The target was a Brix domain-containing protein from Candidatus Micrarchaeota: MYTTSRYASTETRELAKKMAKEKEEPYTARGKKTIDQLVDFARRKGEENITVVEEHEKKPTTFALIQIDELGRWKWKRG

The starting antibody Fv, with its heavy (HC) and light (LC) chains each numbered sequentially: VH: EVQLVESGGGLIQPGGSLRLSCAASGLTDHIDISSWVRQAPGKGLEWVSVIVTSVFLNYADSVKGRFTISRDNSKNTLYLQMNSLRAEDTAVYYCARHQFPGISWGQGTLVTVSS VL: DIQMTQSPSSLSASVGDRVTITCQASQDVGKYLNWYQQKPGKAPKLLIYDAKNLETGVPSRFSGSGSGTDFTFTISSLQPEDIATYYCQQYLYLSLTFGQGTRLEIK

Here is the predicted structure of the unmutated complex.
Amino acid sequence: MYTTSRYASTETRELAKKMAKEKEEPYTARGKKTIDQLVDFARRKGEENITVVEEHEKKPTTFALIQIDELGRWKWKRG
Amino acid sequence: EVQLVESGGGLIQPGGSLRLSCAASGLTDHIDISSWVRQAPGKGLEWVSVIVTSVFLNYADSVKGRFTISRDNSKNTLYLQMNSLRAEDTAVYYCARHQFPGISWGQGTLVTVSS
Amino acid sequence: DIQMTQSPSSLSASVGDRVTITCQASQDVGKYLNWYQQKPGKAPKLLIYDAKNLETGVPSRFSGSGSGTDFTFTISSLQPEDIATYYCQQYLYLSLTFGQGTRLEIK
């Protein structure tokens, strides 16, 4: 599943959407969602990973990965 | 746990073209961030290009318009198409892949551009 | 492209010395800076990511600091196995520029 950092620019959101489309995975807007809310949404979609497209000064710069285990516990994997 | 093997290097005349390949094997991370980095003999590292999945690509100014990065996901293979080669493009070319954590590197393939 | 300038270009030091290498960016790159070690005939090895974070398995004598345009890499007590060339690399906006390198030798 793909999302962005909070308050992401249009450019960053569009990159996340394009990546999601290529991987045939869901995209969700970040909004004010907590990590737990993102994980719940990902699990309802059958996803075990969340890729967060992060920006610096309104442009995509790095990526962070949240890995979800079979028990629904999650951890960051640094990018 | 990812192994990267570059191929396609060799001797070419100025103005020629060459395509480098980087075959990946083993477990890959959920997201594919790959790059080409070159090193001229006795010189430092120089970034060439990056690709994120197949939807974002970027190039060093020195190769823009001459080099094209691409990927074939069905073969787990990264490519670098090099056109209008110059003597200053002579280097060992490495592919690198981000692994979360760490970075995997290939062994490099030598490109020599000489008359 | 963002220019990365390392100082010094080469350095000779004794075992046990504190070694400091600096890197200056031509523009503000935030925290988006890595440090690599390269030994002759080998691929580069990531030591420090995001200016200050130690990569897994890297000895604690290695450290990094700085943000913006001025960055410092430090070896607190030089060991014989630290003979290598060291590179900074910025990755702001997925443009990945290396410094020219610092060659480190033992006296």

All structures and rankings here came from computer prediction, and none was measured in the lab.

## Design 1: HC 56 and LC 32

HC phenylalanine 56 went to leucine and LC tyrosine 32 to isoleucine. The phenylalanine had grazed target Leu15, and the tyrosine had rested against target His56 and Thr61. The design ranked far lower than the start. HC Leu56 settled against Leu15, but LC Ile32 kept only Thr61, and HC His98 lost target Gly79. Those losses probably outweighed the gain.

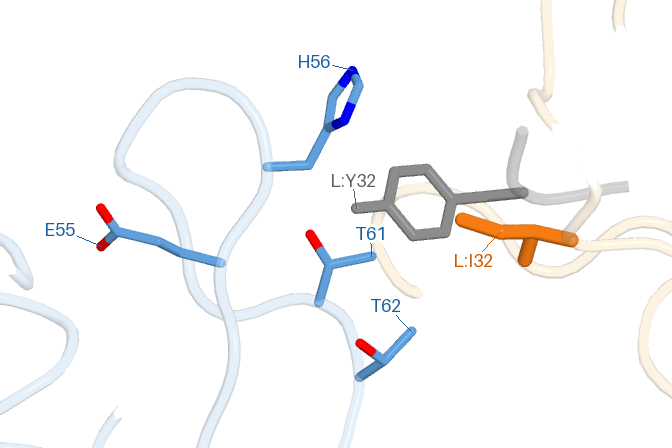
LC tyrosine 32 (gray) to isoleucine (orange), with target His56 and Thr61 in blue. The close-ups each come from a single predicted structure, whose polar contacts are dashed; the description keeps to bonds found in a majority of the models.

## Design 2: HC 100 and LC 94

HC phenylalanine 100, which lay against target Lys77 and Arg78, went to tyrosine. LC leucine 94, against target Thr61 and Phe63, went to isoleucine. Predicted affinity was much lower. The complex could not be modelled reliably, so there were no contacts to explain why such conservative edits cost so much.

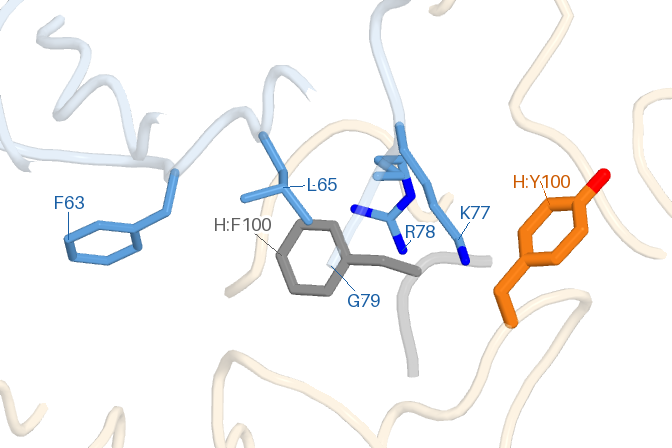
HC phenylalanine 100 to tyrosine, with target Leu65, Lys77 and Arg78.

## Design 3: LC 32 and LC 49

The edits were LC tyrosine 32 to glutamine and LC tyrosine 49 to lysine. The first had touched target His56 and Thr61, while the second, a framework residue, had no consistent partner. This pair ranked far below the start. LC Gln32 hydrogen-bonded to Thr61 and LC Lys49 to the target Gly79 backbone, but HC His98 lost Gly79. The new bonds apparently could not make up for that and the missing ring against His56.

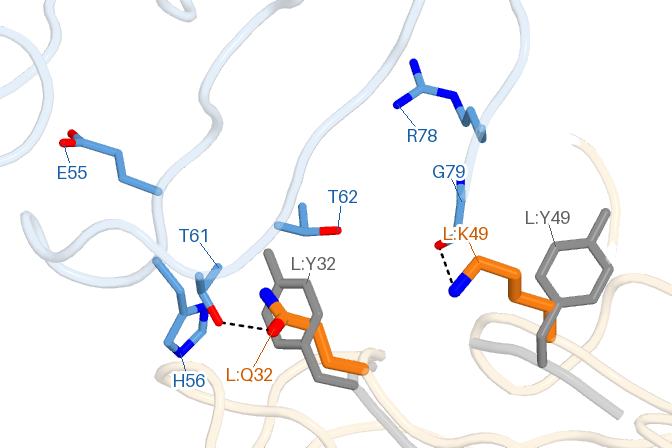
LC tyrosine 32 to glutamine and tyrosine 49 to lysine, with target His56, Thr61 and Gly79.

## Design 4: HC 98 and LC 93

HC histidine 98, hydrogen-bonded to the target Gly79 backbone, went to threonine. LC tyrosine 93, which leaned on target His56 and Lys59 and bonded through its backbone to Thr61, went to serine. Predicted affinity fell sharply. HC Thr98 made no lasting contact and LC Ser93 only skimmed the surface, suggesting that both were too short.

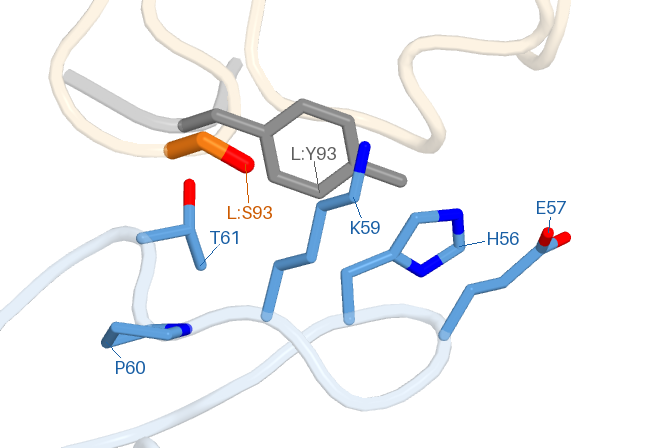
LC tyrosine 93 to serine, near target His56, Lys59 and Thr61.

## Design 5: HC 31 and LC 94

HC isoleucine 31 went to proline and LC leucine 94 to phenylalanine. The isoleucine had touched target Thr51, and the leucine target Thr61 and Phe63. This design ranked higher and became the current lead, carrying both edits forward.

LC Phe94, in CDR-L3, spanned target Pro60, Thr61, Thr62 and Phe63, while HC Pro31 added target Met19. LC Tyr93 also gained a hydrogen bond to the target His56 backbone, although HC Asp29 lost its salt bridge to target Lys77. The broad ring plausibly covered the target strand better, and proline may have stiffened CDR-H1, but neither edit was tested alone.

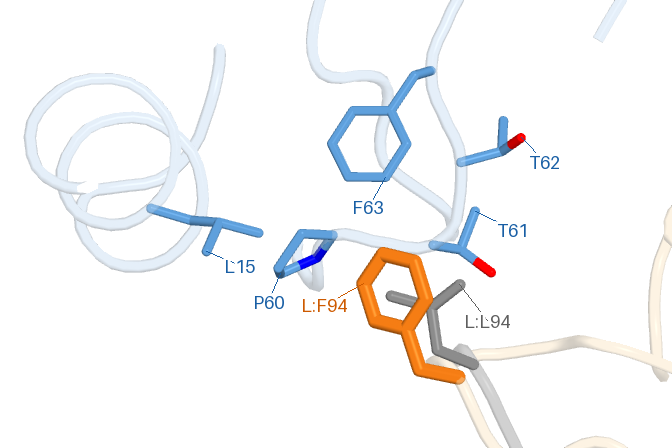
LC leucine 94 to phenylalanine, beside target Pro60 through Phe63.

## Design 6: LC 49 and LC 94

LC tyrosine 49, which in the current lead lay against target Arg78 and hydrogen-bonded to it, went to threonine. LC phenylalanine 94, covering target Pro60 through Phe63, returned to leucine. The result ranked far lower. LC Leu94 held only Phe63, and LC Thr49 just brushed target Gly79. That fitted a need for the ring at LC 94, though losing Arg78 may also have mattered.

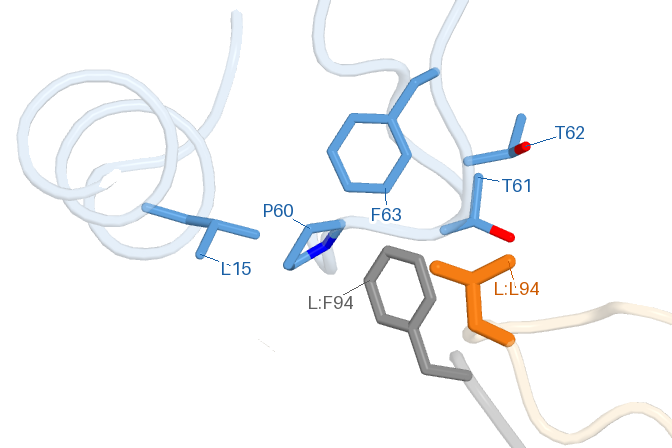
LC phenylalanine 94 to leucine, beside target Pro60 through Phe63.

## Design 7: LC 28 and LC 93

LC aspartate 28, near the similarly charged target Glu57, went to glutamate. LC tyrosine 93, against target His56, Lys59 and Thr61, went to glutamine. Predicted affinity was far below the current lead's. LC Glu28 hardly reached His56. LC Gln93 kept Lys59 and the backbone bond to Thr61 but gave up both packing and hydrogen bonding with His56, the likelier cost.

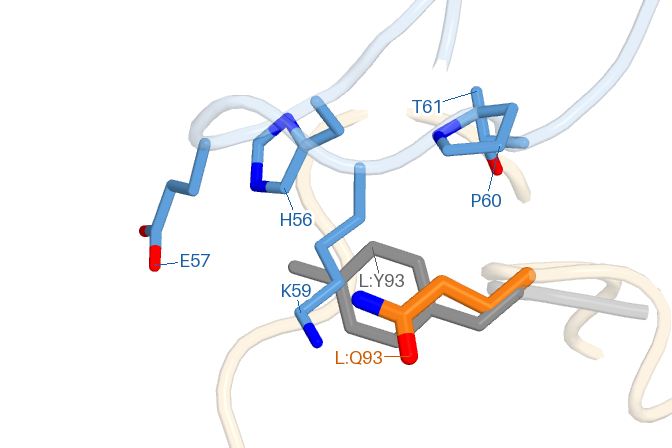
LC tyrosine 93 to glutamine, with target His56, Lys59 and Thr61.

## Design 8: HC 33 and LC 93

Here HC isoleucine 33, resting on target Phe63, went to tyrosine, and LC tyrosine 93, against target His56, Lys59 and Thr61, went to serine. The ranking dropped steeply. HC Tyr33 still met Phe63, whereas LC Ser93 made only glancing contact. The parallel with design 4 pointed to the serine.

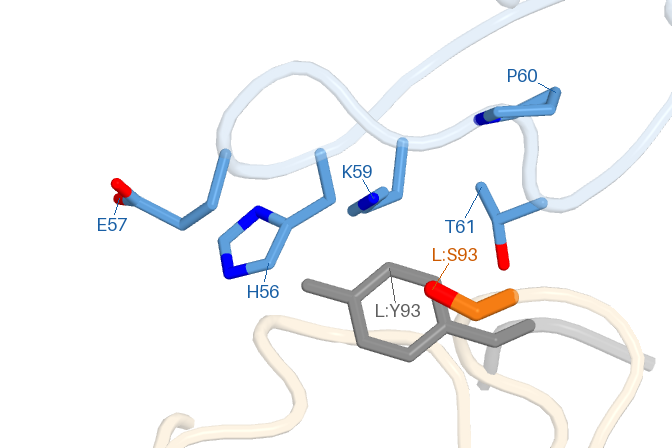
LC tyrosine 93 to serine, with target His56, Lys59 and Pro60.

## Design 9: HC 54 and HC 55

HC serine 54 and valine 55 both went to alanine. The serine's backbone had bonded to target Glu22, and the valine had sat against Lys18, Met19 and Glu22 on a target helix. Predicted affinity was essentially unchanged, and the current lead stayed. HC Ala54 kept the backbone bond, which needs no hydroxyl, while HC Ala55 touched only Lys18. New packing by HC Thr53 and Phe56 may have compensated.

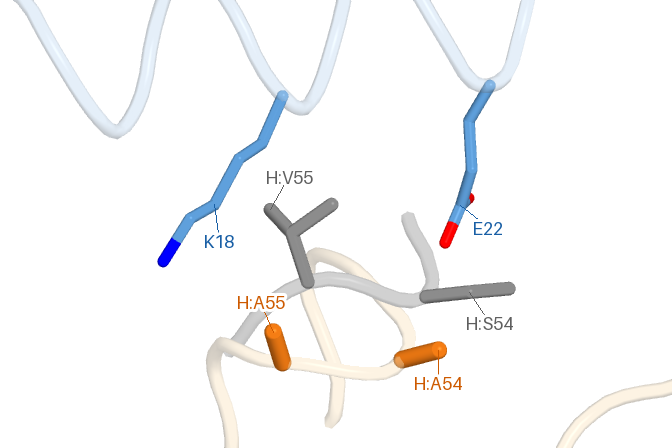
HC serine 54 and valine 55 to alanine, near target Lys18 and Glu22, with the old binder overlaid on the new pose.

## Design 10: LC 32 and LC 93

LC tyrosine 32 went to threonine and LC tyrosine 93 to histidine. Both had touched target His56 and Thr61, with the first also reaching Thr62 and the second Lys59. The design ranked lower. LC Thr32 scarcely met the target, and LC His93 kept both hydrogen bonds but packed only against Lys59. Histidine's ring and its bond to the His56 backbone may explain why the drop was milder than in the earlier LC 93 designs.

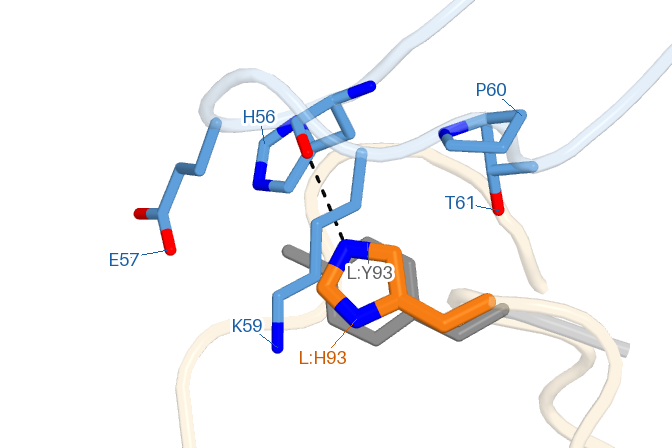
LC tyrosine 93 to histidine, near target His56, Lys59 and Thr61.

## Design 11: HC 33 and LC 91

HC isoleucine 33, on target Phe63, went to asparagine, and LC tyrosine 91, on target Thr62, to histidine. Lower predicted affinity followed. HC Asn33 still touched Phe63, but a polar amide was probably a poorer partner for that ring. The smaller LC His91 only grazed target Thr61 and Thr62, so either edit could have contributed.

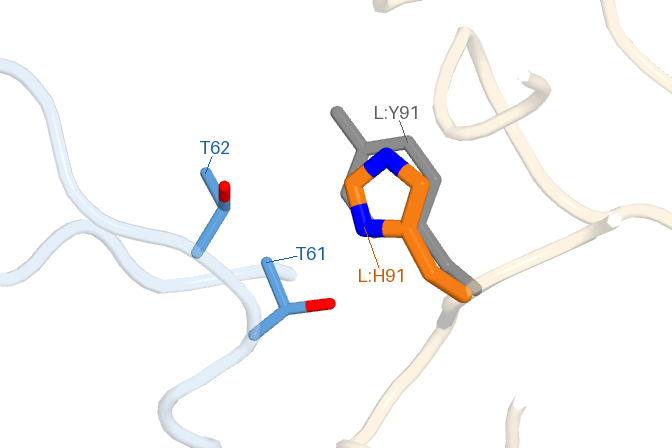
LC tyrosine 91 to histidine, beside target Thr61 and Thr62.

## Design 12: HC 98 and LC 91

HC histidine 98, bonded to the target Gly79 backbone, and LC tyrosine 91, against target Thr62, both went to glutamine. This ranked below the current lead. HC Gln98 found no stable partner, and LC Gln91 traded its packing for a backbone bond to target Thr61. Flexible amides seemed poor substitutes for these rings.

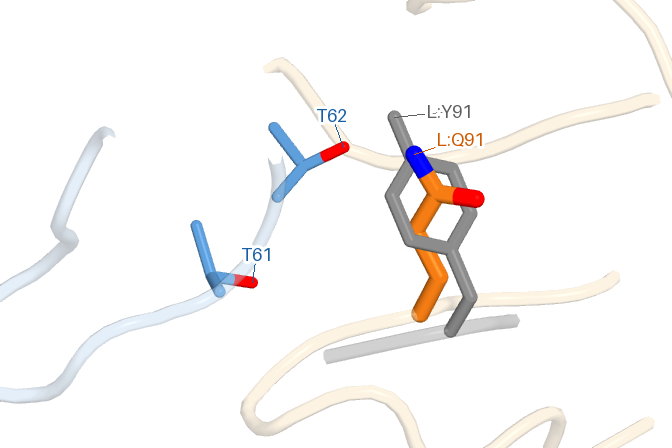
LC tyrosine 91 to glutamine, beside target Thr61 and Thr62.

## Design 13: HC 100 and LC 93

HC phenylalanine 100 went to tyrosine and LC tyrosine 93 to arginine. The former had contacted target Leu65, Lys77 and Gly79, and the latter target His56, Lys59 and Thr61. Predicted affinity came out much lower. LC Arg93 formed a salt bridge with target Glu57 but lost His56. HC Tyr100 made only faint contacts, perhaps because its hydroxyl suited the hydrophobic patch poorly.

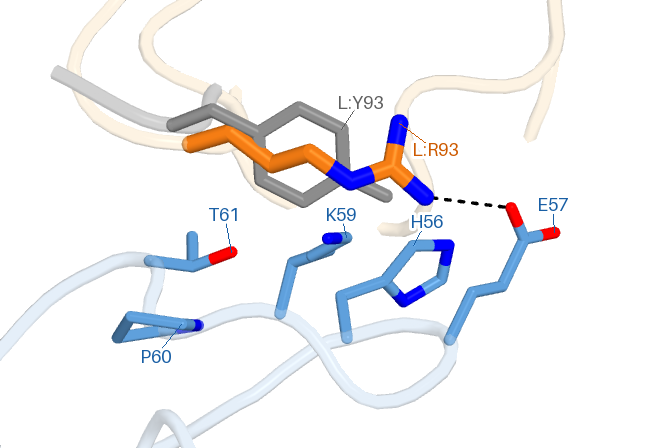
LC tyrosine 93 to arginine, with target His56, Glu57 and Lys59.

## Design 14: HC 30 and HC 55

HC histidine 30, which only brushed target Leu65, went to aspartate. HC valine 55, against target Lys18, Met19 and Glu22, went to threonine. Predicted affinity was higher, and both edits were kept in what became the current lead.

HC Asp30 formed a salt bridge with target Lys77, lay against Leu65 and bonded through its backbone to target Lys23. HC Thr55 hardly touched Lys18, while HC Phe56 gained target Leu15 and Pro60. Pairing an acid with a lysine seemed the likeliest benefit, especially as design 9 had tolerated reduced contact at HC 55, but the edits were not separated.

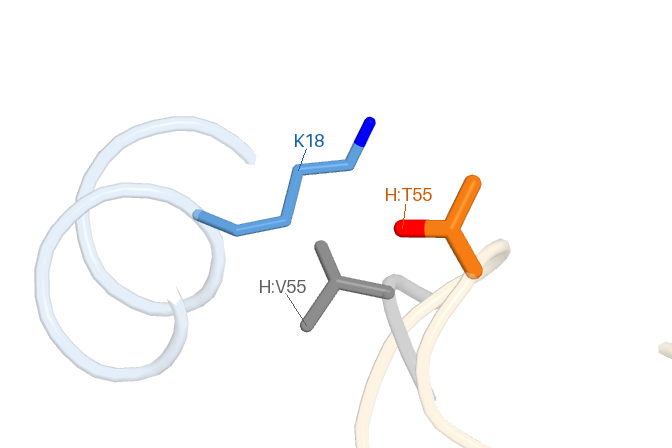
HC valine 55 to threonine, near target Lys18, with the old binder overlaid on the new pose.

## Design 15: LC 92 and LC 93

LC leucine 92 went to valine and LC tyrosine 93 to threonine. Both had rested on target His56, with the tyrosine also reaching Lys59 and Thr61. The pair ranked far lower than the current lead. LC Val92 retained His56, but LC Thr93 kept only Lys59 and the backbone bond to Thr61, which again implicated the missing tyrosine.

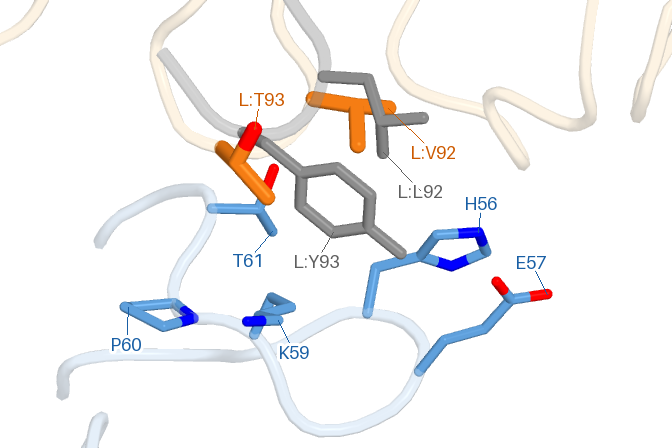
LC leucine 92 to valine and tyrosine 93 to threonine, with target His56, Lys59 and Thr61.

## Design 16: HC 100 and LC 91

The edits were HC phenylalanine 100 to leucine and LC tyrosine 91 to phenylalanine, residues that had touched target Leu65 and Thr62 respectively. The design ranked lower. HC Leu100 reached target Phe63, Ala64 and Leu65, yet LC Phe91 only skimmed the strand and HC Asp30 lost its salt bridge. Those losses may have outweighed leucine's wider contact.

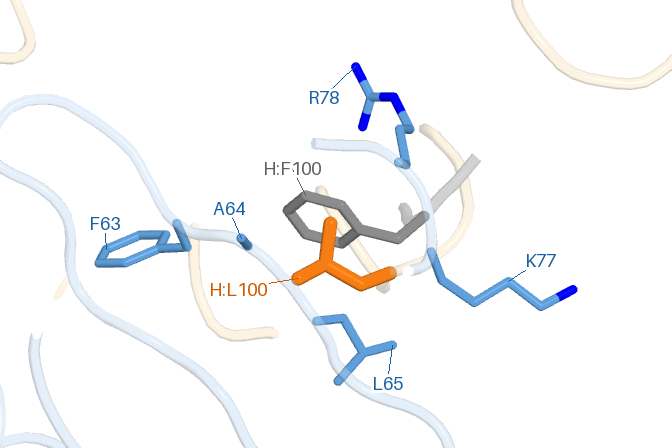
HC phenylalanine 100 to leucine, beside target Phe63, Ala64 and Leu65.

## Design 17: HC 100 and LC 93

HC phenylalanine 100, on target Leu65, went to methionine, and LC tyrosine 93, on target His56, Lys59 and Thr61, to glutamate. Predicted affinity was far lower. HC Met100 shifted to target Phe63, which LC Phe94 no longer touched. LC Glu93 lay against Lys59 without a salt bridge and lost His56. Removing two rings probably loosened the packing at both sites.

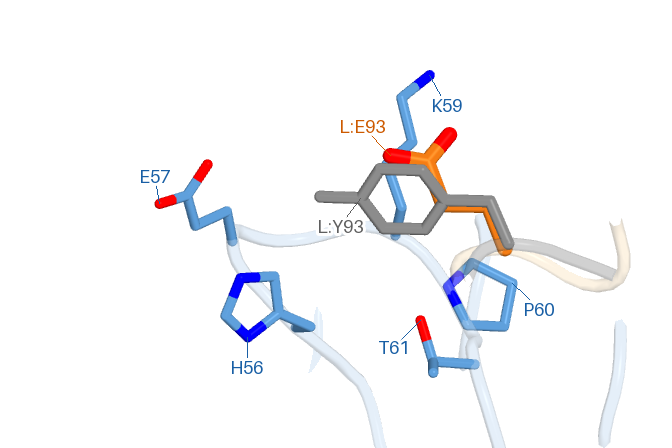
LC tyrosine 93 to glutamate, with target His56, Glu57 and Lys59.

## What the predictions favored

Design 14 was the best overall and ranked far higher than the start. It carried HC histidine 30 to aspartate, HC isoleucine 31 to proline, HC valine 55 to threonine and LC leucine 94 to phenylalanine.

Its sequence: VH: EVQLVESGGGLIQPGGSLRLSCAASGLTDDPDISSWVRQAPGKGLEWVSVIVTSTFLNYADSVKGRFTISRDNSKNTLYLQMNSLRAEDTAVYYCARHQFPGISWGQGTLVTVSS VL: DIQMTQSPSSLSASVGDRVTITCQASQDVGKYLNWYQQKPGKAPKLLIYDAKNLETGVPSRFSGSGSGTDFTFTISSLQPEDIATYYCQQYLYFSLTFGQGTRLEIK

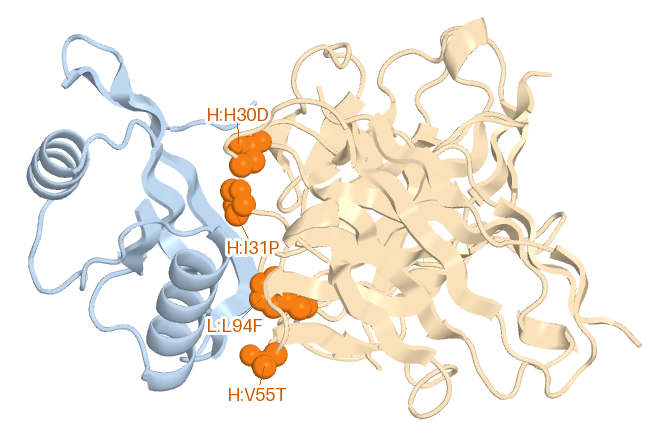
The final complex, with the target pale blue, the binder pale orange and the changed side chains as orange spheres.

The predictions favored aromatic LC side chains along target His56 through Phe63. The strongest case was LC Tyr93, which combined broad packing with a hydrogen bond to the His56 backbone. Every design replacing it ranked lower, though each carried a second edit. Phenylalanine was preferred at LC 94, and tyrosine at LC 32, 49 and 91.

On the HC side, the models favored an acid at 30 near target Lys77, proline at 31, hydrophobic Ile33 against target Phe63, and Phe100 against target Leu65. Designs replacing HC His98 also ranked lower, while HC 54 and 55 tolerated small side chains. The trade to avoid was giving up a well-seated ring for a short, polar or charged side chain, which went with lower predicted affinity even when a new hydrogen bond or salt bridge appeared.